Biochemist: Our antibody Fv covers an acidic loop and a neighboring stretch of β-sheet on an HTH domain-containing protein from Haloarcula.

The target sequence is: MTEDRDSEGGRPREYDENDVLMALRDLDDGSGVRTGEVAERVGCSTRTALRRLSSLEEDGEVESVKVTERMKLWSVIGE

The starting Fv is: VH: QVQLVQSGAEVKKPGSSVKVSCKASGGSYRYYLFSWVRQAPGQGLEWMGSISTVYGTANYAQKFQGRVTITADESTSTAYMELSSLRSEDTAVYYCARSRILMFRHWGQGTLVTVSS VL: DIQMTQSPSSVSASVGDRVTITCRASQGISLFLNWYQQKPGKAPKLLIYAAHNRHSGVPSRFSGSGSGTDFTLTISSLQPEDFATYYCQQVHSPHTFGQGTKVEIK

Folding the sequences together gives this model.
């Protein structure tokens, strides 16, 4: 996992699960959202997005369907 | 449990329009696609169109473009399909279905629309 | 629209038989394919999603395979409750059903 640094020279930035969940909510229209799309919205690597989305899935906040070896579609769990 | 309840059967004359409703109960209205699929007697399933409940945008099968309008009302958790310029070959059972991540897991009971003179 | 062609249109089979139904897409659809079972007078029921994943509660005798343009639904040992019509559906762009395959008792 690659971490970004801001231009102010602060400590490495870590994207939390809430950032990823909010990005997914913004993108999700019910058809499913690719991991790369979430990563792009958040501004993090695809690997970071995948790790956070996987954790959210373990917590029951999101769900996924694997549609190729390298592609999952994600959606927020509706109530 | 999620349930989709459709409006009742209708008998229509050629040239008229029909509007079928599909009310969702149980579970969230957001984050779903609502689709309309019809089945003529003795025939297969035919997708007519879908609407995103988040954005309110609809996509239609090319065959029905210009004759079908699909809408949704979030306040009542109800999707609608209106088919105009009806012909006898539009006689069919009309299903609504709700999908999430490619899965049409929930289907309504179907609405028979009969077009006869 | 992407055309979906199923074969055969019908199968006459006995309990315990292995049944294979195929579905071909007019262009590549990756794994964006579902299979449904429909009995007379009832709405379709989801069996397989994303080409090979069994939906919750679907018996293991049902399996899906394939990718791209050629897909297969297999019933490894046909049971009395499996006599029905089966449909494939592409969900790649936007959605199209196959013509259906009726599985009948021999």
């Amino acid at each position: 996992m690659t971490e970004d640094r801001d231009s102010e020279g602060g400590r490495p930035r870590e994207y939390d699960e809430n950032d990823v969940l909010m990005a997914l909510r913004d993108l999700d229209d019910g058809s499913g959202v690719r991991t790369g799309e979430v990563a792009e919205r958040v501004g993090c690597s695809t690997r970071t997005a995948l790790r956070r989305l996987s954790s959210l899935e373990e917590d029951g906040e999101v769900e996924s369907v694997k549609v190729t070896e390298r592609m999952k579609l994600w959606s927020v769990i509706g109530e | 449990q999620v349930q989709l309840v459709q409006s009742g059967a209708e008998v229509k004359k050629p040239g008229s329009s029909v509007k079928v409703s599909c009310k969702a109960s149980g579970g969230s209205y957001r984050y779903y696609l609502f689709s309309w699929v019809r089945q003529a007697p003795g025939q297969g399933l035919e997708w007519m169109g879908s609407i995103s409940t988040v954005y309110g945008t609809a996509n239609y099968a090319q065959k029905f473009q210009g004759r079908v309008t699909i809408t949704a009302d979030e306040s009542t958790s109800t999707a609608y399909m209106e088919l105009s310029s009806l012909r006898s070959e539009d006689t069919a059972v009309y299903y609504c279905a709700r999908s999430r991540i490619l899965m049409f897991r929930h289907w309504g009971q179907g609405t028979l629309v009969t077009v006869s003179s | 629209d992407i055309q979906m062609t199923q074969s055969p249109s019908s199968v006459s089979a006995s309990v315990g038989d292995r049944v294979t139904i195929t579905c071909r897409a007019s262009q590549g659809i990756s794994l964006f394919l579902n299979w449904y079972q429909q009995k007379p007078g009832k709405a379709p029921k989801l069996l397989i999603y994303a080409a090979h994943n069994r939906h919750s509660g679907v018996p293991s005798r049902f399996s899906g395979s394939g990718s791209g343009t050629d897909f297969t639904l297999t019933i490894s040992s046909l049971q009395p409750e499996d006599f029905a019509t089966y449909y494939c559906q592409q969900v790649h762009s936007p959605h199209t059903f196959g013509q259906g395959t009726k599985v009948e008792i021999k």

Structural biologist: All structures and binding effects here are computed, not measured. Numbering is sequential along each chain; H: and L: mark the heavy and light chains, and target residues have no prefix. Initially, CDR-H1 and CDR-H2 meet the loop from Asp28 to Ser31, CDR-H3 reaches the sheet around Glu63 and Ser75, and the light chain touches Val65 and Val67. We compare each variant with the parent, the best design so far.

Biochemist: Should I expect H:Tyr32Thr + H:Ile101His to boost binding?

Structural biologist: No, expect a steep decline, with no reliable pose. H:Tyr32 only grazes the loop, whereas H:Ile101 packs against Glu63, Val65, Leu73 and Ser75. Polar histidine may suit that partly greasy patch poorly, but neither mutation is tested alone.

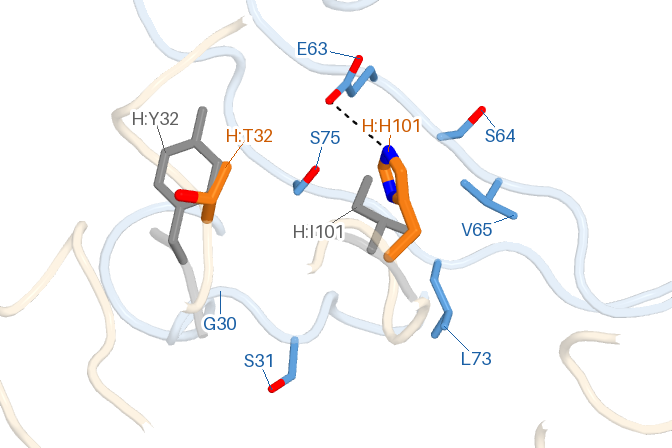
H:Tyr32Thr + H:Ile101His near Gly30, Val65 and Leu73, with old side chains gray, new ones orange and target residues blue. Here and below, any dashes link polar atoms that lie close in one sampled model; a bond that most other predictions lack is treated as absent in the text.

Biochemist: Will H:Ser52Gly + L:Tyr49Asn let the binder engage the target more strongly?

Structural biologist: No, less strongly, by prediction, and the pose is uncertain. H:Ser52 brushes Asp29, while the framework residue L:Tyr49 rests on Val65. Losing that aromatic cover could matter, as could glycine's flexibility.

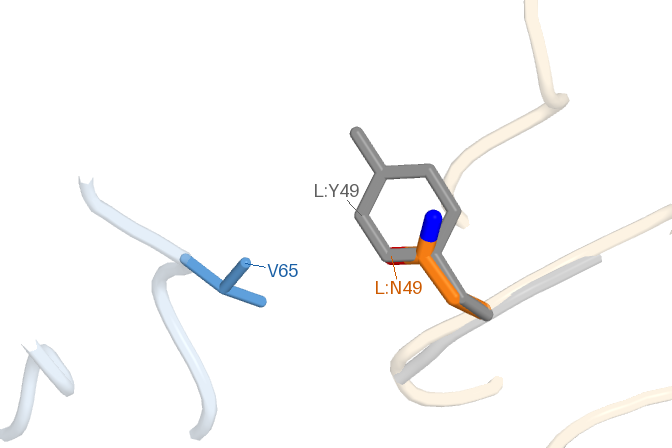
L:Tyr49Asn beside Val65, with the variant overlaid on the parent's pose.

Biochemist: How's binding affected by H:Ser28Thr + H:Tyr31Arg?

Structural biologist: It isn't, really, in the prediction. Threonine makes fuller contact with Glu79, and arginine trades tyrosine's packing on Asp28 for contact with Arg25 and hydrogen bonds to both backbones. Extra contacts need not bring a gain, and the parent stays.

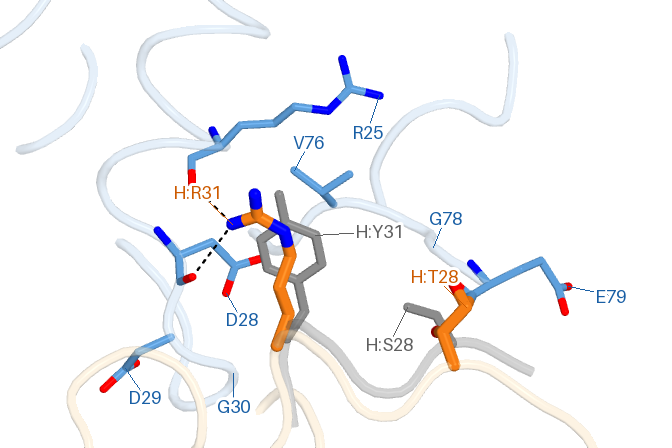
H:Ser28Thr + H:Tyr31Arg with Arg25, Asp28 and Glu79.

Biochemist: Would H:Ser52Thr strengthen how the binder grips the target?

Structural biologist: No, predicted binding stays roughly where it is. Threonine leans on Asp29, which serine only skims, but H:Leu33 loses contact with Ser31. The two may cancel, and we keep serine.

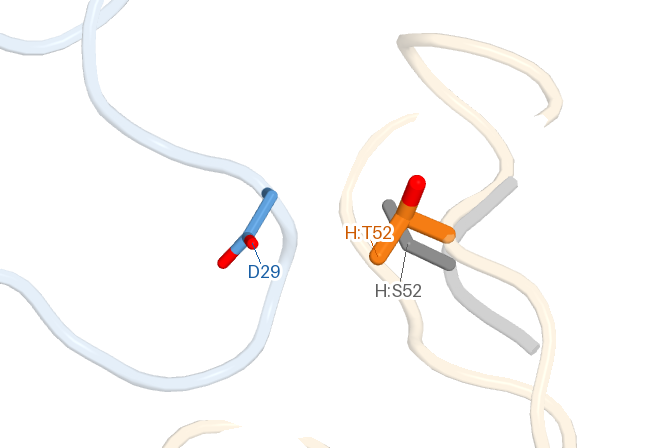
H:Ser52Thr beside Asp29.

Biochemist: Does H:Ile101Leu cost us anything in binding to the target?

Structural biologist: No, it gains predicted binding and becomes the parent. Leucine keeps isoleucine's backbone hydrogen bond to Gly30 and its packing partners, and adds Ser64 and Trp74. Branching farther from the backbone probably lets it spread across the sheet.

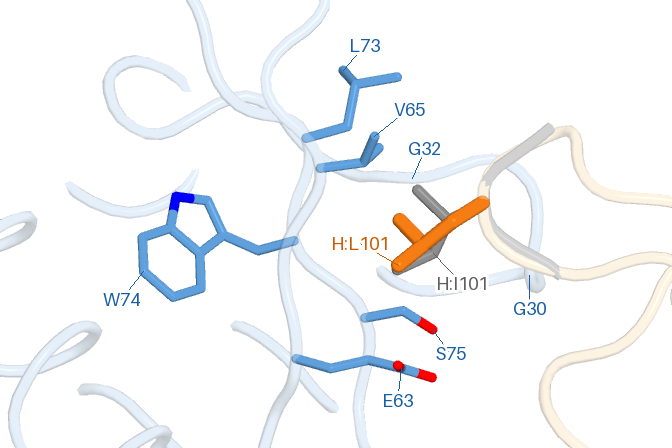
H:Ile101Leu among Glu63, Val65, Leu73, Trp74 and Ser75.

Biochemist: Should I expect H:Leu101Val to boost binding?

Structural biologist: No, expect a decline. The Gly30 bond survives, but packing shrinks to Val65 and Leu73. Valine is evidently too short, so this site seems to need reach as well as hydrophobicity.

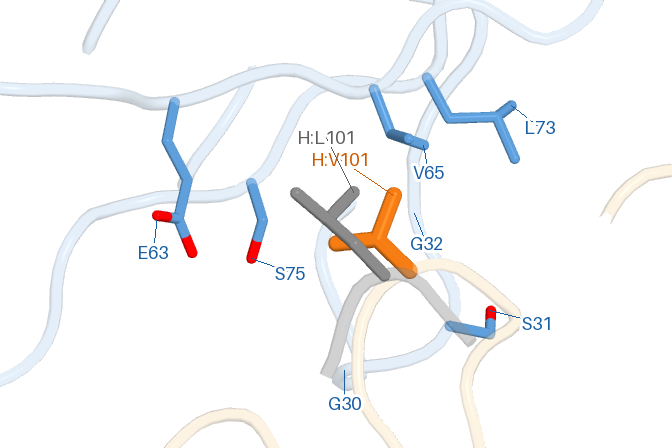
H:Leu101Val with Gly30, Val65 and Leu73.

Biochemist: Will H:Tyr32Thr + H:Tyr55Gln let the binder engage the target more strongly?

Structural biologist: No, about as strongly, by prediction, so the parent stands. Threonine grazes the loop as tyrosine does, and glutamine takes over the packing on Asp29. Tolerance of H:Tyr32Thr here casts suspicion on H:Ile101His in the earlier pair, without proving it responsible.

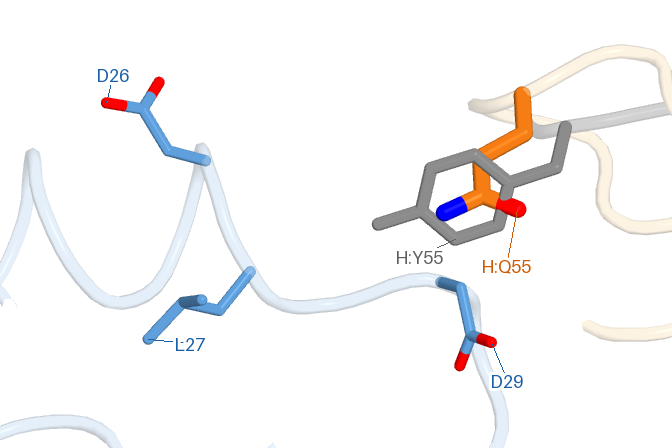
H:Tyr55Gln near Asp26, Leu27 and Asp29.

Biochemist: How's binding affected by H:Tyr29Ser?

Structural biologist: Very positively, the prediction says, and this becomes the parent. Tyrosine makes no lasting target contact, whereas serine hydrogen-bonds to the Val76 backbone and touches Ile77. Next door, H:Arg30 gains a backbone hydrogen bond with Gly78 and packs against Glu79. Removing the ring plausibly lets CDR-H1 settle against the target's C-terminal end.

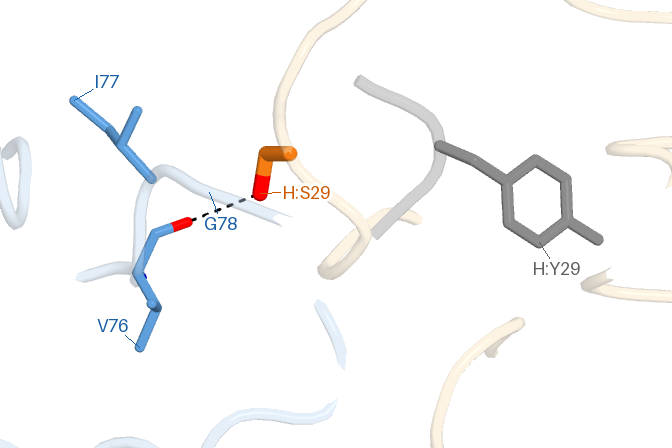
H:Tyr29Ser near Val76, Ile77 and Gly78, with the earlier binder overlaid on the new pose.

Biochemist: Would H:Tyr32Leu strengthen how the binder grips the target?

Structural biologist: No, it weakens the predicted grip greatly. Neither side chain does more than brush the acidic loop, yet H:Ser29 loses Val76 and Ile77, and H:Arg30 loses its Gly78 bond. The effect may be indirect, through the shape of CDR-H1.

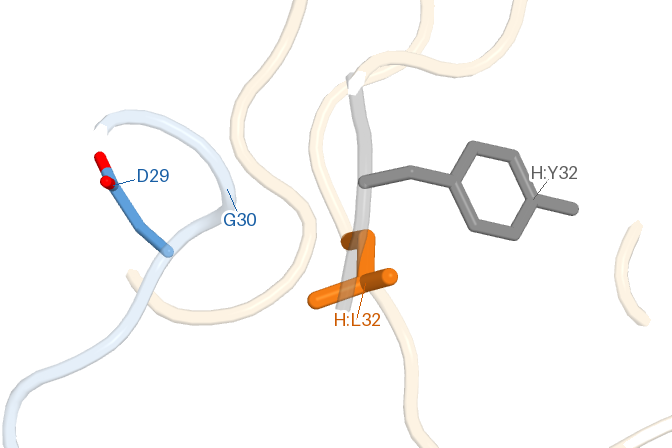
H:Tyr32Leu near Asp29 and Gly30.

Biochemist: Does H:Arg30Tyr cost us anything in binding to the target?

Structural biologist: Yes, much of the predicted binding is lost. Tyrosine keeps neither the Gly78 bond nor the Glu79 packing, and H:Ser29 lets go too. A flexible, positive side chain probably suits this acidic terminus better than a ring.

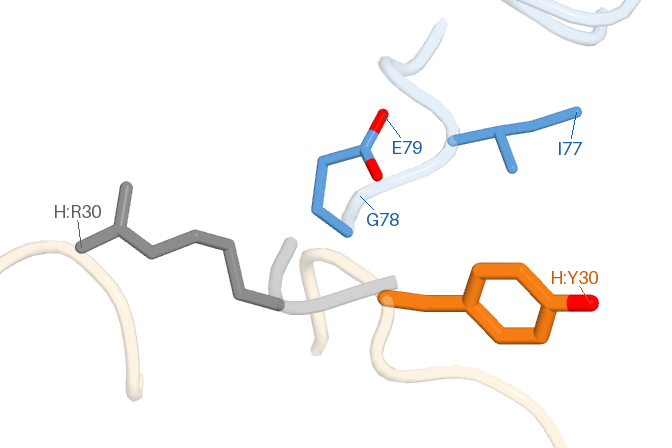
H:Arg30Tyr with Ile77, Gly78 and Glu79.

Biochemist: Should I expect H:Tyr31His to boost binding?

Structural biologist: No, expect a decline. Histidine retains the parent's packing on Arg25, Asp28 and Val76 and adds hydrogen bonds to the Asp28 and Gly30 backbones. However, H:Ser29 detaches and the Gly78 bond breaks, which may outweigh those additions.

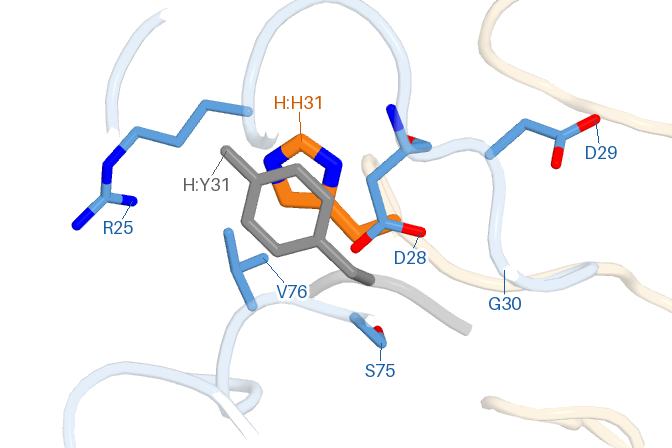
H:Tyr31His among Arg25, Asp28, Gly30 and Val76.

Biochemist: Will H:Ser29Tyr + H:Leu102Gly let the binder engage the target more strongly?

Structural biologist: No, less strongly, by prediction. Restoring tyrosine forfeits Val76 and Ile77, while glycine gives up leucine's packing on Ser31 and Leu73. The result fits serine's earlier advantage, but leaves glycine's share unclear.

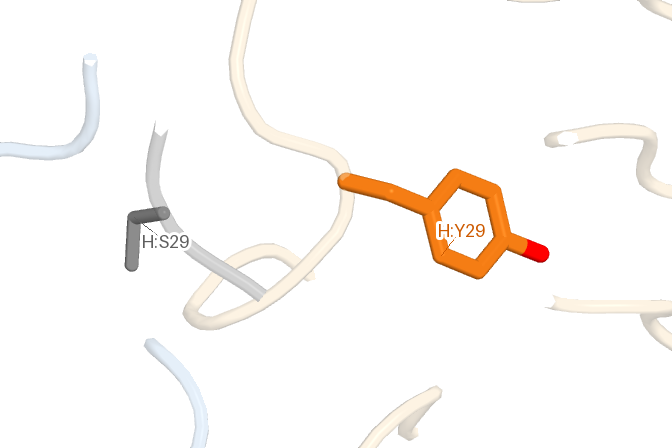
H:Ser29Tyr, with the parent overlaid on the variant's pose and no target residue near enough to draw.

Biochemist: How's binding affected by H:Arg30Ser?

Structural biologist: Negatively, in the prediction. The contacts with Gly78 and Glu79 disappear, along with those of H:Ser29. Serine could make the same backbone bond in principle, so arginine's length or charge probably helps position the loop.

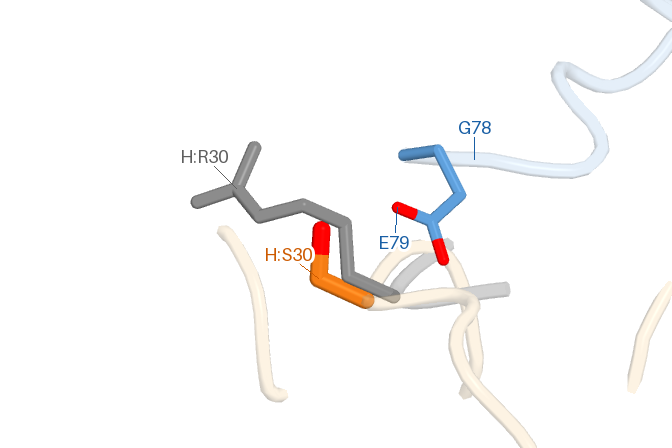
H:Arg30Ser near Gly78 and Glu79.

Biochemist: Would H:Leu33Lys strengthen how the binder grips the target?

Structural biologist: No, it weakens the modelled grip. Leucine lies against Gly30 and Ser31; lysine instead forms a salt bridge with Asp29 and a hydrogen bond to Ser31. Those apparently fail to repay the lost packing and CDR-H1's release from Val76 through Gly78.

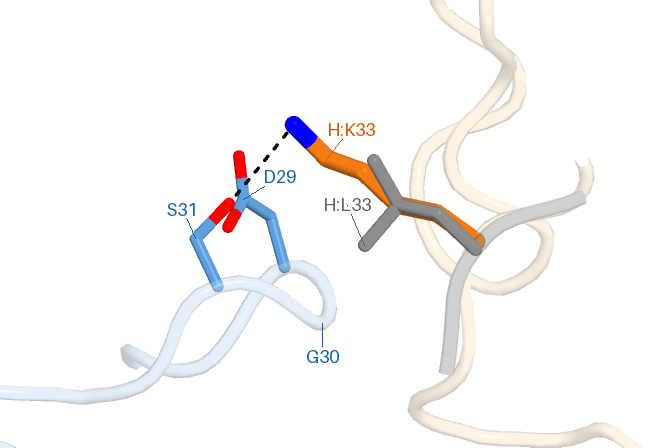
H:Leu33Lys with Asp29, Gly30 and Ser31.

Biochemist: Does H:Leu33Phe cost us anything in binding to the target?

Structural biologist: Yes, the predicted loss is large. Phenylalanine keeps Gly30 and Ser31 and adds Asp29, but the same CDR-H1 contacts vanish. Like lysine, it reaches farther than leucine and may shift how the binder sits.

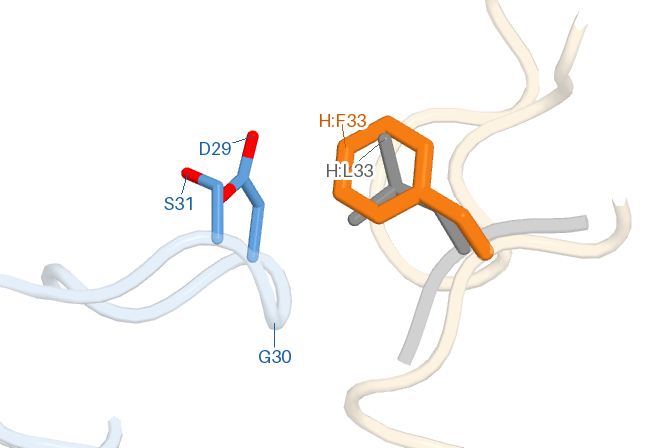
H:Leu33Phe against Asp29, Gly30 and Ser31.

Biochemist: Should I expect H:Arg30Gln + L:Tyr49Met to boost binding?

Structural biologist: No, expect a sharp decline. Methionine still covers Val65, but glutamine loses the Gly78 bond and only skims Glu79, and H:Ser29 disengages. That resembles the other H:Arg30 replacements, though methionine may contribute.

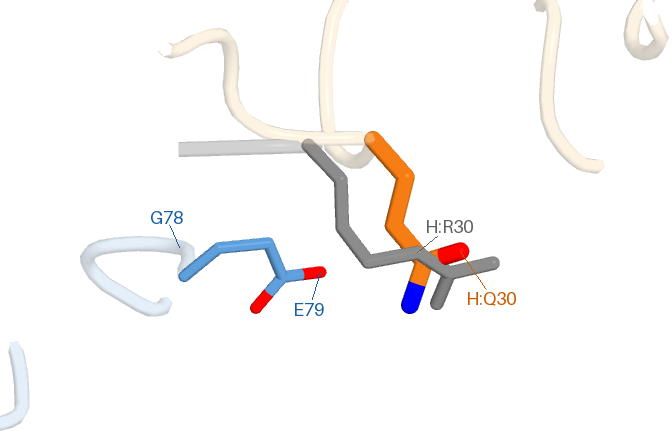
H:Arg30Gln near Gly78 and Glu79.

Biochemist: Will H:Tyr32Trp let the binder engage the target more strongly?

Structural biologist: No, less strongly, by prediction. Tryptophan grazes Asp29 and Gly30 as tyrosine does, while the Val76, Ile77 and Gly78 contacts of H:Ser29 and H:Arg30 go. Direct contacts don't explain why leucine and tryptophan fare poorly when threonine was tolerated, although threonine had a companion mutation and preceded H:Tyr29Ser.

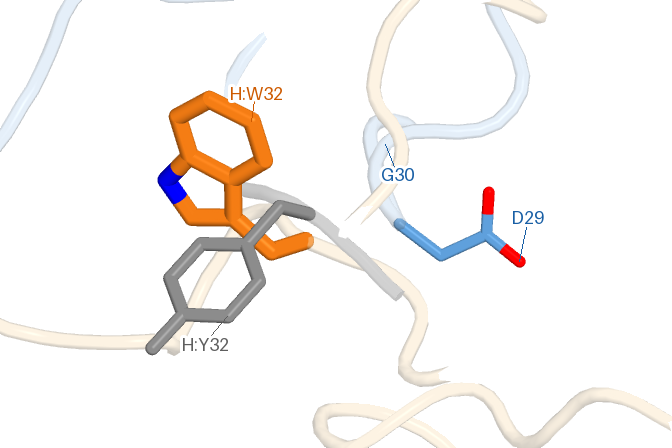
H:Tyr32Trp near Asp29 and Gly30.

Biochemist: How's binding affected by H:Arg100Lys + H:Leu102His?

Structural biologist: Positively, by prediction, and both mutations carry forward. Lysine gives up arginine's salt bridge with Glu63 but still packs there, and keeps the hydrogen bonds to Ser75 and the Val76 backbone. Histidine exchanges leucine's packing on Ser31 and Leu73 for a hydrogen bond to the Ser31 backbone. H:Leu33, H:Ser52 and H:Val54 gain contacts with Asp29, perhaps offsetting the loss of CDR-H1's contacts with Val76 through Gly78 at positions 29 and 30. Neither mutation can be credited alone.

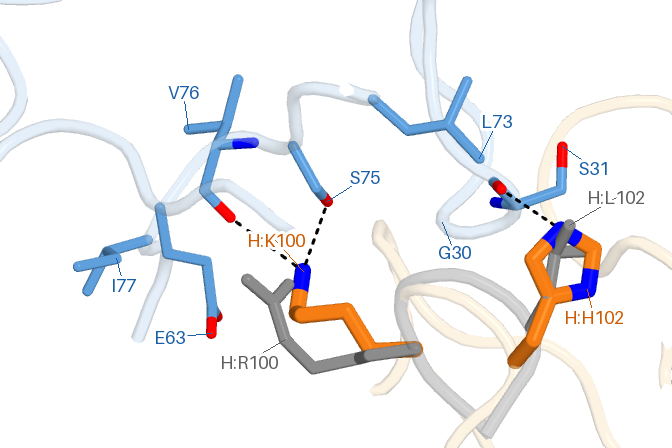
H:Arg100Lys + H:Leu102His with Ser31, Glu63, Leu73, Ser75 and Val76.

Biochemist: Which design comes out best overall?

Structural biologist: The one carrying H:Tyr29Ser + H:Arg100Lys + H:Ile101Leu + H:Leu102His. It has a confident pose and is predicted to bind far better than the starting Fv.

Its sequence is: VH: QVQLVQSGAEVKKPGSSVKVSCKASGGSSRYYLFSWVRQAPGQGLEWMGSISTVYGTANYAQKFQGRVTITADESTSTAYMELSSLRSEDTAVYYCARSKLHMFRHWGQGTLVTVSS VL: DIQMTQSPSSVSASVGDRVTITCRASQGISLFLNWYQQKPGKAPKLLIYAAHNRHSGVPSRFSGSGSGTDFTLTISSLQPEDFATYYCQQVHSPHTFGQGTKVEIK

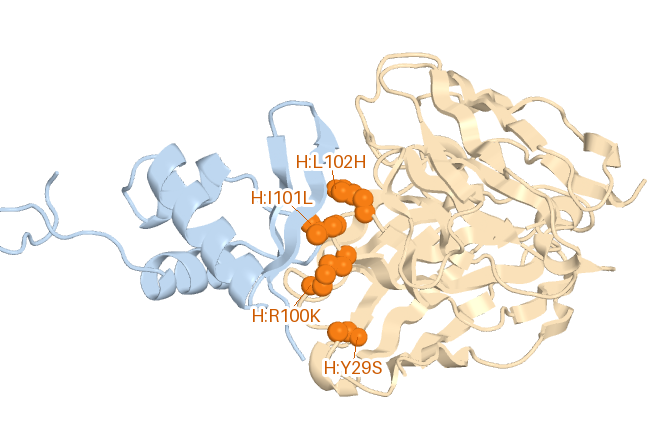
The final complex, with the target pale blue, the binder pale orange and side chains that differ from the start as orange spheres.

Biochemist: So what does this target want from a binder?

Structural biologist: The predictions favor a CDR-H3 that spans loop and sheet. That means leucine at H:101, lying across the Val65 and Leu73 patch with its backbone bonded to Gly30, and a long, positive side chain at H:100 for Ser75 and Val76. Lysine there works together with histidine at H:102, while H:Arg105 supplies a salt bridge to Glu63.

In CDR-H1, they favor small serine at H:29, arginine at H:30, tyrosines at H:31 and H:32, and leucine at H:33. The contacts of H:Ser29 and H:Arg30 with the target's C-terminal end fade in the final design, so they cannot be the whole explanation. Around this core, H:Ser52, H:Val54 and H:Tyr55 surround Asp29, L:Tyr49 covers Val65, and L:Leu31 and L:Phe32 cover Val67.

The predictions argue against shortening H:101, replacing H:Arg30, putting leucine or tryptophan at H:32, or extending H:33. They also warn against chasing a new hydrogen bond or salt bridge without checking what the neighboring residues give up.